# Antibody substitutions against a Marinilactibacillus DUF2922 protein

The target was a DUF2922 domain-containing protein from Marinilactibacillus.

Target sequence: MSTTLELRFKTGEGKSKTLGISQPVMGLDSEVVEAAMQKVVDQNMFEKEGVNLFESIKGARYVTRTVDELFETE

Starting antibody Fv, numbered sequentially along each chain: VH: QVQLQESGGDLVKPGGSLRLSCAASGFTFSSYDMNWVRQAPGKGLEWLSSIDAESGATNYADSVKGRFTISRDNAKNSLYLQMNSLRAEDTAVYYCARDKDPDPWVQTLAYWGQGTLVTVSS VL: QSALTQPPSASGSPGQSVTISCTGTSSDDIRYFYVSWYQQHPGKAPKLMIYEDDQRPSGVPDRFSGSKSGNTASLTVSGLQAEDEADYFCSSNTFDNELVFGGGTKLTVL

Folding the sequences together gives this model.
Amino acid sequence: MSTTLELRFKTGEGKSKTLGISQPVMGLDSEVVEAAMQKVVDQNMFEKEGVNLFESIKGARYVTRTVDELFETE
Amino acid sequence: QVQLQESGGDLVKPGGSLRLSCAASGFTFSSYDMNWVRQAPGKGLEWLSSIDAESGATNYADSVKGRFTISRDNAKNSLYLQMNSLRAEDTAVYYCARDKDPDPWVQTLAYWGQGTLVTVSS
Amino acid sequence: QSALTQPPSASGSPGQSVTISCTGTSSDDIRYFYVSWYQQHPGKAPKLMIYEDDQRPSGVPDRFSGSKSGNTASLTVSGLQAEDEADYFCSSNTFDNELVFGGGTKLTVL
């Protein structure tokens, strides 16, 4: 079982940019996550050729993947 | 079944222009982000450009920004790459590629065409 | 230079395991981004083998596995078969770039 916290931003050109946090703190309130993401936006320190790479917040989610193995031989 | 077919590759002189097309079938074209990737002979893969399904937002690699323009026609299920001011280093096989899922959080090039060869030589 | 760093070649005998690395550069750090892996046989289009670091698309054998630790991703091919002889490319989003590829690794089956 593994969980990643995905943080989705919109760039100044309207594209998505998603950060993945491995082994995240679980059970965070959406308001806490949004506030942290807003700090990334407010820092405005990631820019390439006049385009802000983290211009606005688009979403966040936990993604958990599990293996439920039915058979294995050998 | 997802099919992508590039066309329009040709021999052109430096400074010339060329327009590539990619015909799509077997899926709802308007729902998926599309990409162009190239591969120079004997070399690796280079991502060139993408265009979003919903927003129409585009992005370009530094190597082609200002010279190449990606566009799509959803009514014709077609993706295009307009290439201007061509250089010898633009010689490559050009692939169109579809993203794995609609509205992707992470870009993943799940389906590829077979490519079209562009040769830029005097 | 924005390319991810891969060894230019790797080799193994049939039945063995081979691991191919993919390391972000200082300008193209990958620790916070998902990595994909592509297989390419000569004259063919690339084929997606691994996405989101460790996920296999339908139809890809489970002897292909992916992992990532920090700024380095790995593709492991176990139970090596002759048909696995191909070029392998990693790819990732980075802070500066929407998508970059590694330089590629030629896998030879001895």
């Amino acid at each position: 079982m593994s969980t990643t916290l995905e943080l989705r931003f919109k760039t100044g050109e309207g594209k998505s940019k998603t950060l993945g946090i491995s082994q995240p703190v679980m059970g965070l309130d959406s308001e806490v996550v949004e506030a942290a993401m807003q700090k990334v936006v407010d820092q405005n320190m990631f820019e390439k050729e006049g385009v802000n790479l983290f211009e606005s917040i688009k979403g966040a989610r936990y993604v958990t993947r599990t293996v439920d193995e039915l058979f294995e031989t050998e | 079944q997802v099919q992508l077919q590039e066309s329009g590759g040709d021999l052109v002189k430096p400074g010339g222009s060329l327009r590539l097309s990619c015909a799509a079938s077997g899926f709802t074209f308007s729902s998926y982000d599309m990409n162009w990737v190239r591969q120079a002979p004997g070399k690796g893969l280079e991502w060139l450009s993408s265009i979003d399904a919903e927003s129409g937002a585009t992005n370009y690699a530094d190597s082609v920004k200002g010279r190449f323009t990606i566009s799509r026609d959803n009514a014709k299920n077609s993706l295009y790459l307009q290439m201007n001011s061509l250089r010898a280093e633009d010689t490559a096989v050009y692939y169109c590629a579809r993203d794995k899922d609609p509205d992707p959080w992470v870009q993943t090039l799940a389906y590829w065409g077979q490519g079209t060869l562009v040769t830029v030589s005097s | 230079q924005s390319a991810l760093t891969q060894p230019p070649s790797a080799s193994g005998s049939p039945g063995q395991s081979v691991t191919i690395s993919c390391t972000g550069t200082s300008s193209d750090d990958i620790r916070y981004f998902y990595v994909s892996w592509y297989q390419q046989h000569p004259g063919k289009a690339p084929k997606l083998m691994i996405y989101e670091d460790d996920q296999r698309p339908s139809g890809v054998p489970d002897r292909f596995s992916g992992s990532k630790s920090g700024n380095t991703a790995s593709l492991t091919v176990s139970g090596l078969q002759a048909e696995d002889e191909a070029d392998y490319f990693c790819s990732s989003n980075t802070f500066d770039n929407e998508l970059v590829f590694g330089g590629g690794t030629k896998l030879t089956v001895l």

Every structure and change in binding described here was predicted by computation, and none was measured.

(1) The first trial put threonine in place of VL Phe33, which lay against target Lys17, Thr18 and Leu19. In the prediction it came out far behind the reference, meaning the best design so far, here the starting antibody. Threonine made no lasting contact with the target, probably because it was too short to cover the strand as the ring had.

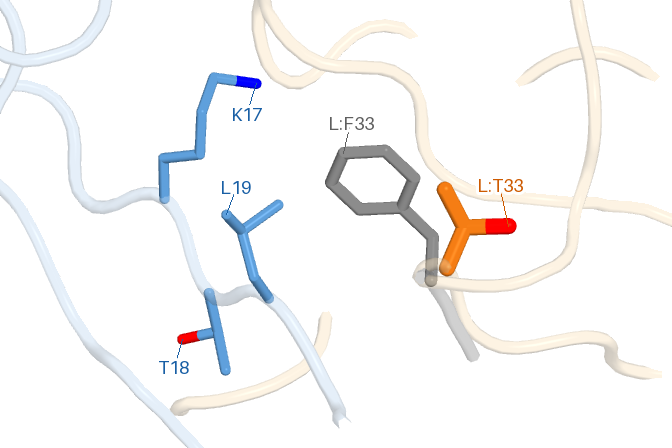
Threonine (orange, new) in place of VL Phe33 (gray, old), beside target Lys17, Thr18 and Leu19 (blue). Only one of the repeated predictions is pictured each time, with dashes for its possible hydrogen bonds; the description keeps to bonds found in a majority of the models.

(2) Glutamine in place of VH Asp52 was paired with lysine in place of VL Arg31. The aspartate had formed a salt bridge with target Lys15, while the arginine only grazed target Gly20. The pair finished far behind. The complex could not be modelled reliably, so there were no contacts to explain the result.

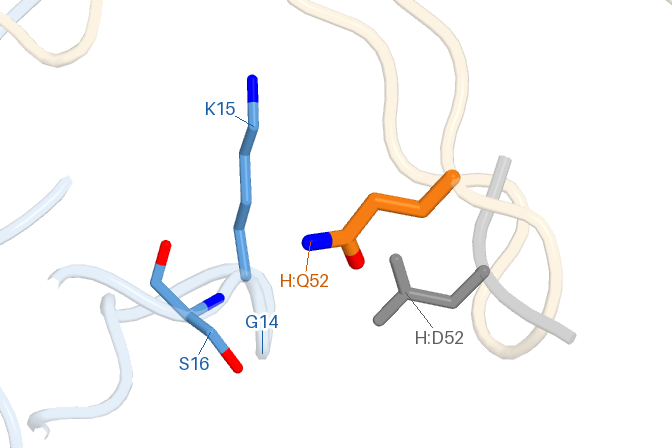
Glutamine in place of VH Asp52, with target Gly14, Lys15 and Ser16.

(3) This trial combined serine in place of VH Asp52, glycine in place of VH Ala57 and glutamine in place of VL Phe33. The aspartate had paired with target Lys15, the alanine had rested on target Gly14 and Lys15, and the ring had covered target Lys17 to Leu19. The prediction put the variant far behind. The new residues only brushed the target, suggesting a loss of close fit, though their effects could not be separated.

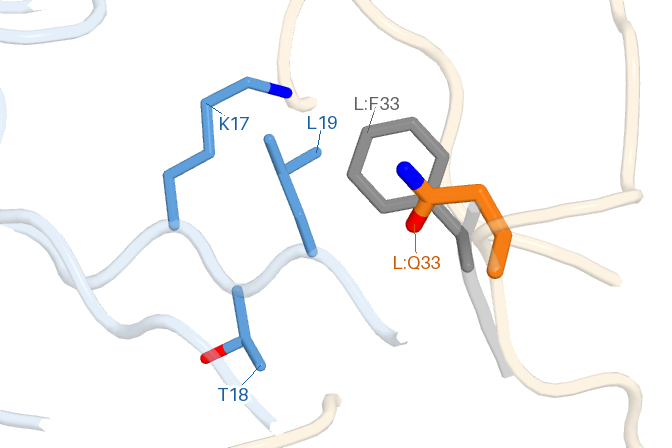
Glutamine in place of VL Phe33, with target Lys17, Thr18 and Leu19.

(4) Serine went in place of VL Phe33, the ring over target Lys17, Thr18 and Leu19. It came out far behind the reference. Like threonine, serine found no stable contact, and VL Phe95 also came off target Leu19. A small hydroxyl side chain was apparently a poor substitute for a broad nonpolar face.

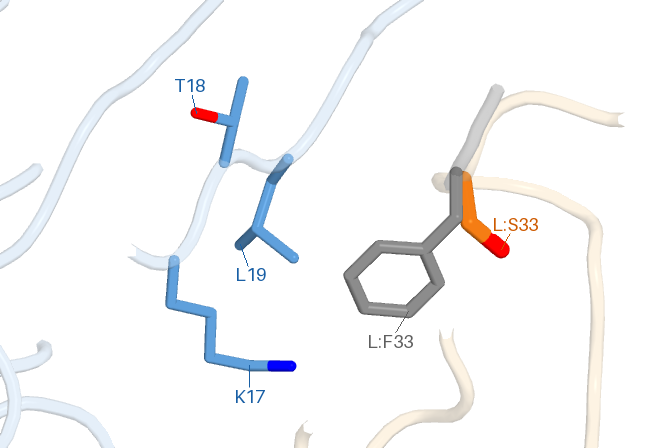
Serine in place of VL Phe33, with target Lys17, Thr18 and Leu19.

(5) Next came arginine in place of VH Ser55, valine in place of VH Ala57 and glutamate in place of VL Asp96. The serine had skimmed target Gly14, the alanine had sat on target Gly14 and Lys15, and the aspartate had made a backbone hydrogen bond with target Lys48. The combination fell behind. Valine still leaned on target Lys15, but arginine found no steady partner and glutamate lost the hydrogen bond. The longer charged side chains seemed to add little that the target could use.

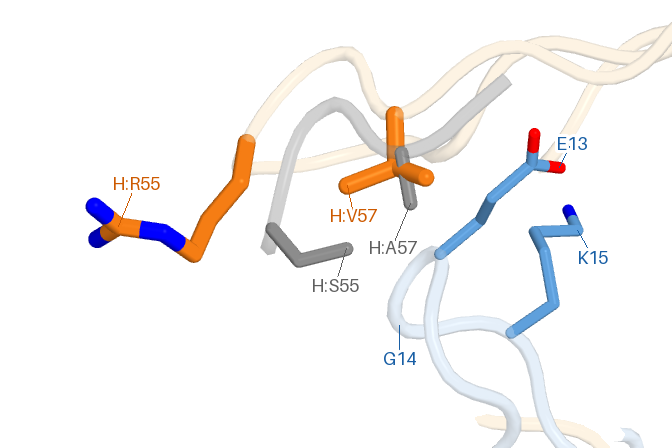
Valine in place of VH Ala57 and arginine in place of VH Ser55, with target Glu13, Gly14 and Lys15.

(6) Asparagine in place of VH Ala57 was joined by lysine in place of VL Tyr34 and tyrosine in place of VL Glu52. The alanine had touched target Gly14 and Lys15, the old tyrosine had hydrogen-bonded to target Glu6, and the glutamate had formed a salt bridge with target Arg65. This variant trailed far behind. No dependable binding arrangement emerged, leaving the cause open.

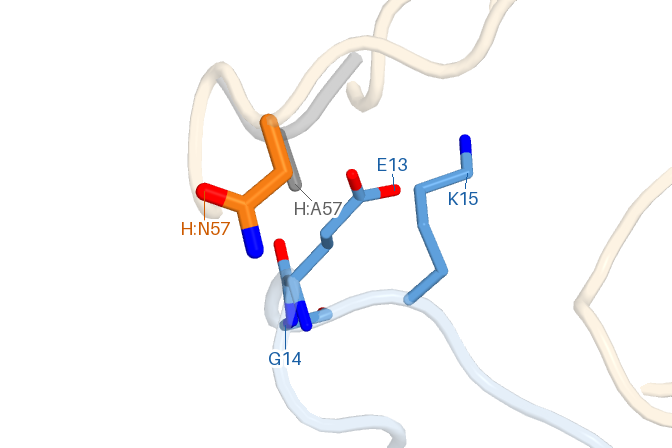
Asparagine in place of VH Ala57, overlaid on the earlier design's pose, with target Glu13, Gly14 and Lys15.

(7) Glutamine went in place of VH Pro104 and leucine in place of VL Asp96, residues that had made backbone hydrogen bonds with target Arg8 and Lys48, respectively. The design came out behind. Leucine found hydrophobic partners in target Phe46 and Leu53, but glutamine lost the bond to target Arg8, and the antibody shifted on the target. That rearrangement may have cost more than the new packing returned.

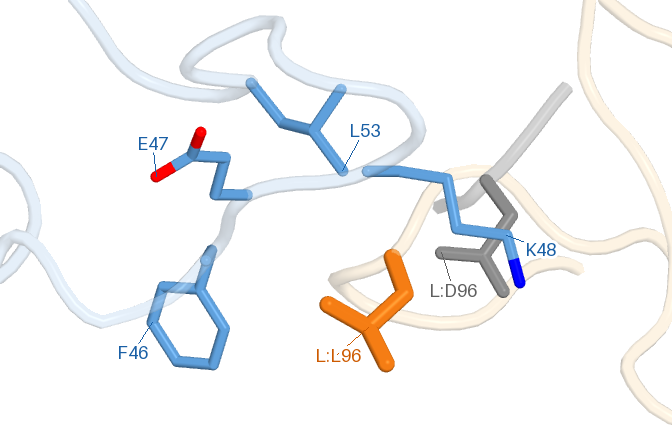
Leucine in place of VL Asp96, with target Phe46, Glu47, Lys48 and Leu53.

(8) VL received histidine in place of Tyr32, arginine in place of Phe95 and asparagine in place of Asp96. The tyrosine had paired backbones with target Gly20 and touched target Ile21, the phenylalanine had nestled against target Leu19, Phe46 and Phe54, and the aspartate had bonded to target Lys48. The prediction placed this design far behind. Histidine kept the backbone pairing, but the other new residues hardly reached the target. A charge facing a hydrophobic patch was a plausible cause, though it was not tested alone.

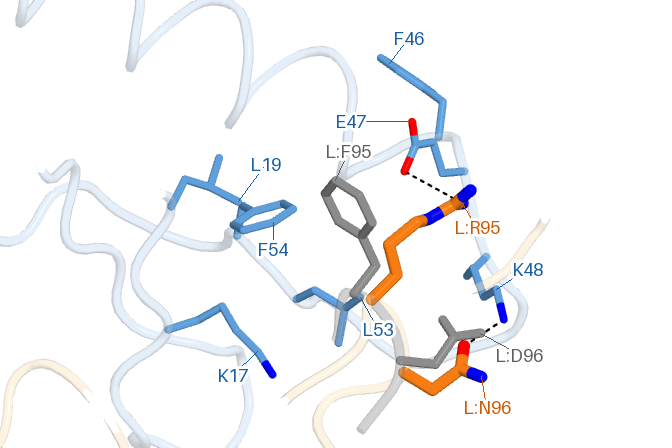
Arginine in place of VL Phe95 and asparagine in place of VL Asp96, with target Leu19, Phe46, Lys48, Leu53 and Phe54.

(9) Tryptophan was tried in place of VH Asp52, a salt-bridge partner of target Lys15. It ended up behind. The ring lay on target Gly14 and Lys15, but the salt bridge went, as did the contacts of VH Ser50 and VH Asn59 with that lysine. Its bulk may have crowded those neighbours.

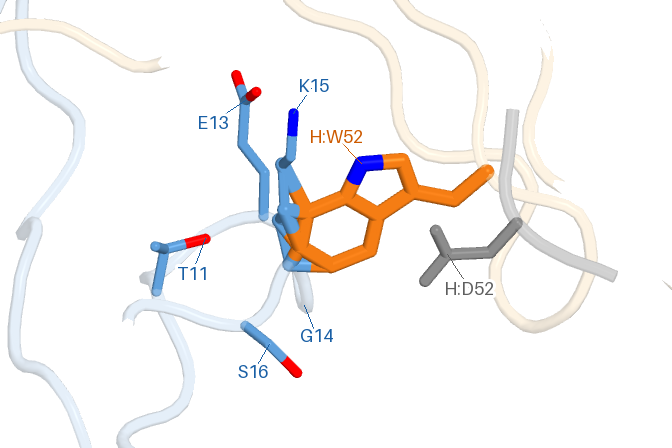
Tryptophan in place of VH Asp52, with target Glu13, Gly14, Lys15 and Ser16.

(10) Leucine in place of VH Ala57 enlarged a side chain resting on target Gly14 and Lys15. The result was behind the reference. Leucine kept the same partners, while VH Asn59 lost its packing on target Lys15 and VL Phe95 its packing on target Leu19. The extra volume perhaps disturbed how the antibody sat.

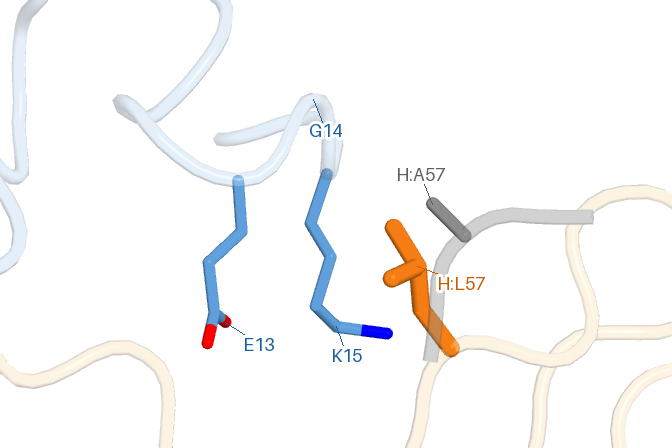
Leucine in place of VH Ala57, with target Glu13, Gly14 and Lys15.

(11) Valine went in place of both VH Ala57, which touched target Gly14 and Lys15, and VL Thr94, which made a backbone hydrogen bond with target Lys17. Together they came out behind. The valines made only glancing contact, and VH framework salt bridges to target Lys48 and Glu49 disappeared, suggesting a looser fit overall.

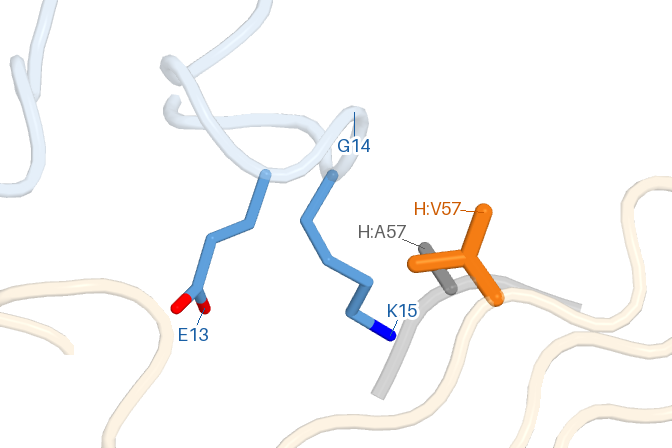
Valine in place of VH Ala57, with target Glu13, Gly14 and Lys15.

(12) Aspartate was put in place of VL Asn93, which had only just reached target Lys17. It came out ahead in the prediction and became the reference. The aspartate formed a salt bridge with that lysine, although VL Phe95 lost its backbone hydrogen bond there. The gain probably came from adding a complementary charge with almost no change in shape.

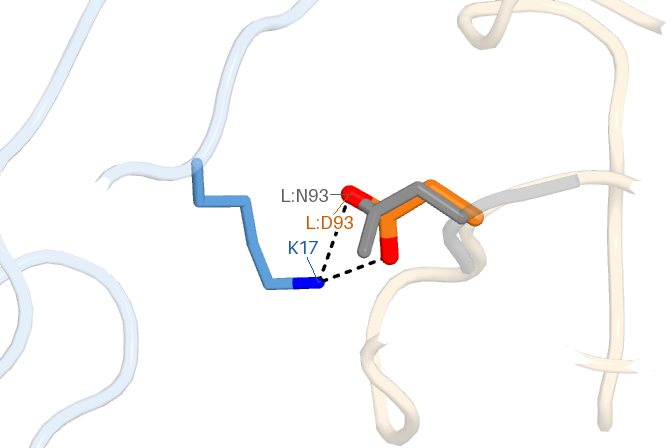
Aspartate in place of VL Asn93, with target Lys17.

(13) Leucine in place of VH Asp52 came with glutamine in place of VL Asn97. The aspartate had paired with target Lys15, and the asparagine had hydrogen-bonded to target Lys17 and Lys48. This design moved ahead, and both substitutions were carried forward. Leucine touched the target only lightly, and glutamine kept just the backbone bond to target Lys17, so their own contacts did not explain the gain. A new hydrogen bond from VH Gln107 to target Lys15 may have helped offset the lost salt bridge.

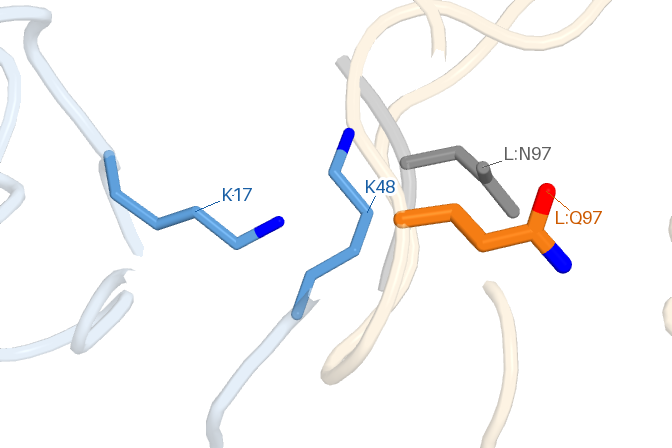
Glutamine in place of VL Asn97, with target Lys17 and Lys48.

(14) Threonine in place of VH Val106 exchanged a methyl group for a hydroxyl in a side chain lying against target Thr18. The variant landed far behind. Threonine kept that contact, and only the packing of VH Asp62 on target Glu49 was lost. Burying a hydroxyl without a partner may have been costly, but the contacts did not account for so large a drop.

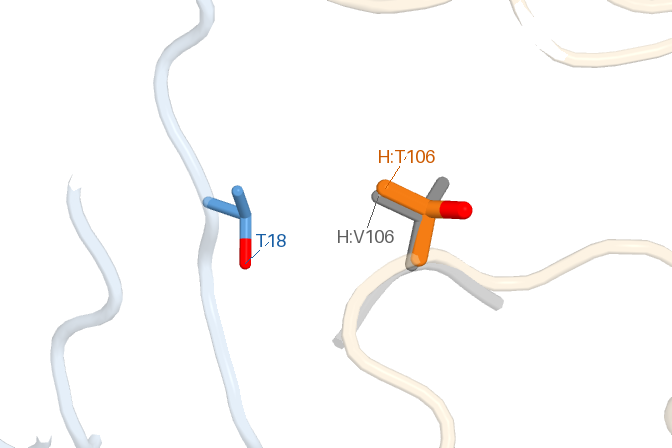
Threonine in place of VH Val106, with target Thr18.

(15) This trial put aspartate in place of VH Gln107, isoleucine in place of VH Thr108 and proline in place of VL Gln97. The VH glutamine had hydrogen-bonded to target Lys15, the threonine had no regular target contact, and the VL glutamine had made a backbone bond with target Lys17. The set came out ahead and became the reference. Aspartate formed a salt bridge with target Lys15, proline settled against target Lys48, Glu49, Val51 and Leu53, and isoleucine stayed off the target. VL Asp93 traded its salt bridge with target Lys17 for a backbone hydrogen bond. Both the new charge pair and the proline's packing could have contributed.

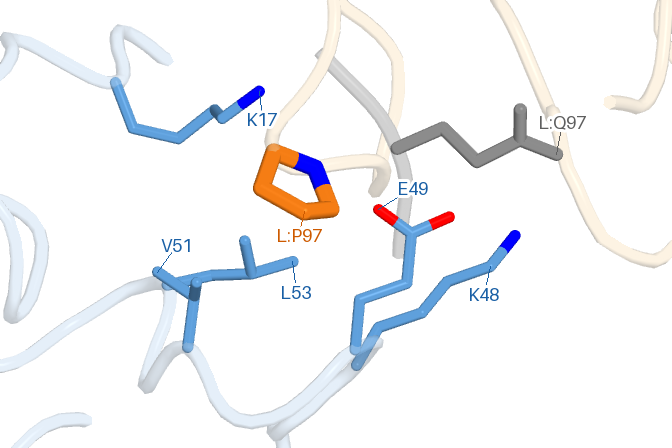
Proline in place of VL Gln97, the old binder overlaid on the new pose, with target Lys17, Lys48, Glu49, Val51 and Leu53.

(16) Aspartate returned in place of VH Leu52, with glycine in place of VH Pro104 and leucine in place of VL Phe33. The outgoing residues had, respectively, leaned on target Lys15, bonded to target Arg8 and covered target Lys17 to Leu19. The prediction left this variant far behind. Aspartate restored its salt bridge and glycine kept the backbone bond, but the new leucine only skimmed the strand. Losing the ring fitted the earlier trials as a cause, though glycine's flexibility could also have mattered.

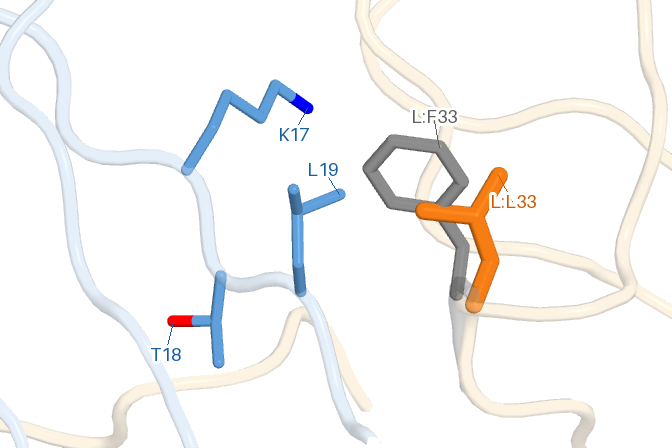
Leucine in place of VL Phe33, with target Lys17, Thr18 and Leu19.

(17) Leucine went in place of VL Phe95, which sat against target Leu19, Phe46 and Phe54. It came out about level, and the reference was kept. Leucine held on to target Phe46 and Phe54 and exchanged target Leu19 for Leu53, suggesting that this patch needed hydrophobic bulk more than an aromatic ring.

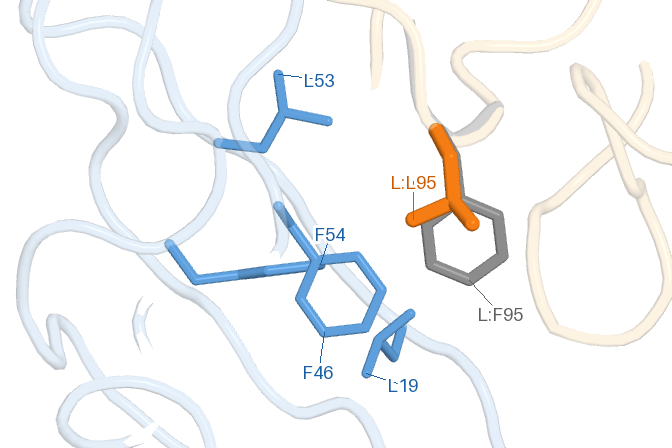
Leucine in place of VL Phe95, with target Leu19, Phe46, Leu53 and Phe54.

(18) Isoleucine was tried in place of VL Pro97, which lay along target Lys48, Glu49, Val51 and Leu53. It finished behind. Isoleucine touched target Thr11 and Leu53 but let go of the rest of that loop, and regained salt bridges to target Lys17 and Lys48 did not make up the difference. Proline's compact, rigid ring probably fitted the site better.

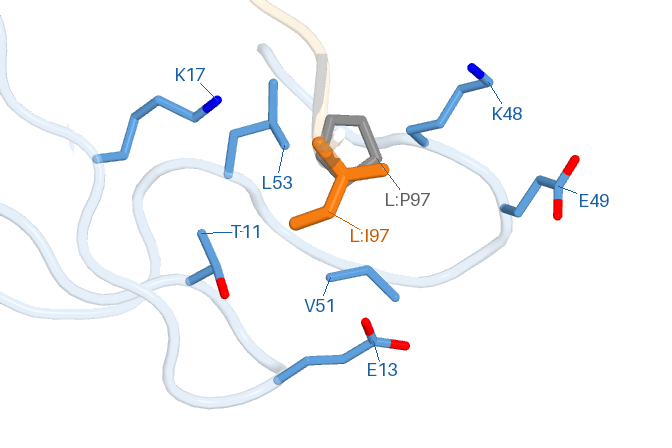
Isoleucine in place of VL Pro97, with target Thr11, Lys48, Glu49, Val51 and Leu53.

The best design was that of trial 15, which came out far ahead of the starting antibody in the prediction and gave a confidently modelled interface. It carried Leu52, Asp107 and Ile108 in VH, and Asp93 and Pro97 in VL.

Final sequence: VH: QVQLQESGGDLVKPGGSLRLSCAASGFTFSSYDMNWVRQAPGKGLEWLSSILAESGATNYADSVKGRFTISRDNAKNSLYLQMNSLRAEDTAVYYCARDKDPDPWVDILAYWGQGTLVTVSS VL: QSALTQPPSASGSPGQSVTISCTGTSSDDIRYFYVSWYQQHPGKAPKLMIYEDDQRPSGVPDRFSGSKSGNTASLTVSGLQAEDEADYFCSSDTFDPELVFGGGTKLTVL

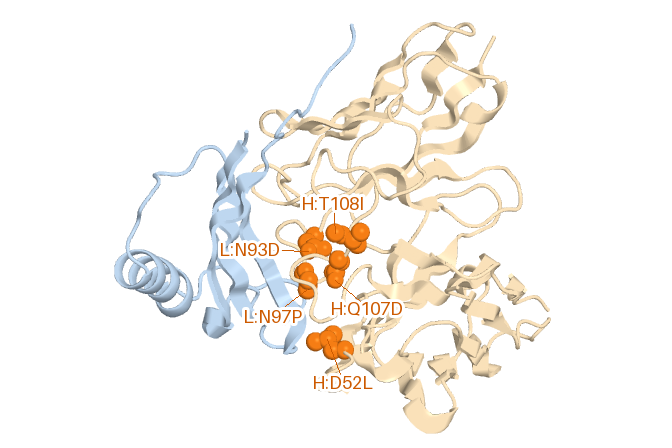
The whole final complex, with the target pale blue, the antibody pale orange and side chains that differ from the start as orange spheres.

The predictions favored phenylalanine at VL 33, spread across target Lys17 to Leu19, and a sizeable hydrophobic residue, phenylalanine or leucine, at VL 95 against target Phe46 and Phe54. They preferred proline to isoleucine at VL 97, beside the target loop from Lys48 to Leu53. Acidic partners for the target's lysines also featured: aspartate at VL 93 near Lys17 helped on its own, and aspartate at VH 107 near Lys15 belonged to a combination that came out ahead.

The rest of the modelled interface relied largely on residues kept from the start, none of them varied alone. VH Trp105 lay across target Glu6, Arg8 and Gly59 to Arg61, while VH Asp103 and Pro104 held target Arg8. VL Tyr32, Tyr34 and Glu52 met target Gly20, Glu6 and Arg65, respectively.

The predictions disfavored small polar residues at VL 33, threonine in place of VH Val106 and tryptophan at VH 52. Every design that replaced VH Ala57 also fell behind, as did the one with arginine at VL 95, although among those only leucine at VH 57 was tested by itself.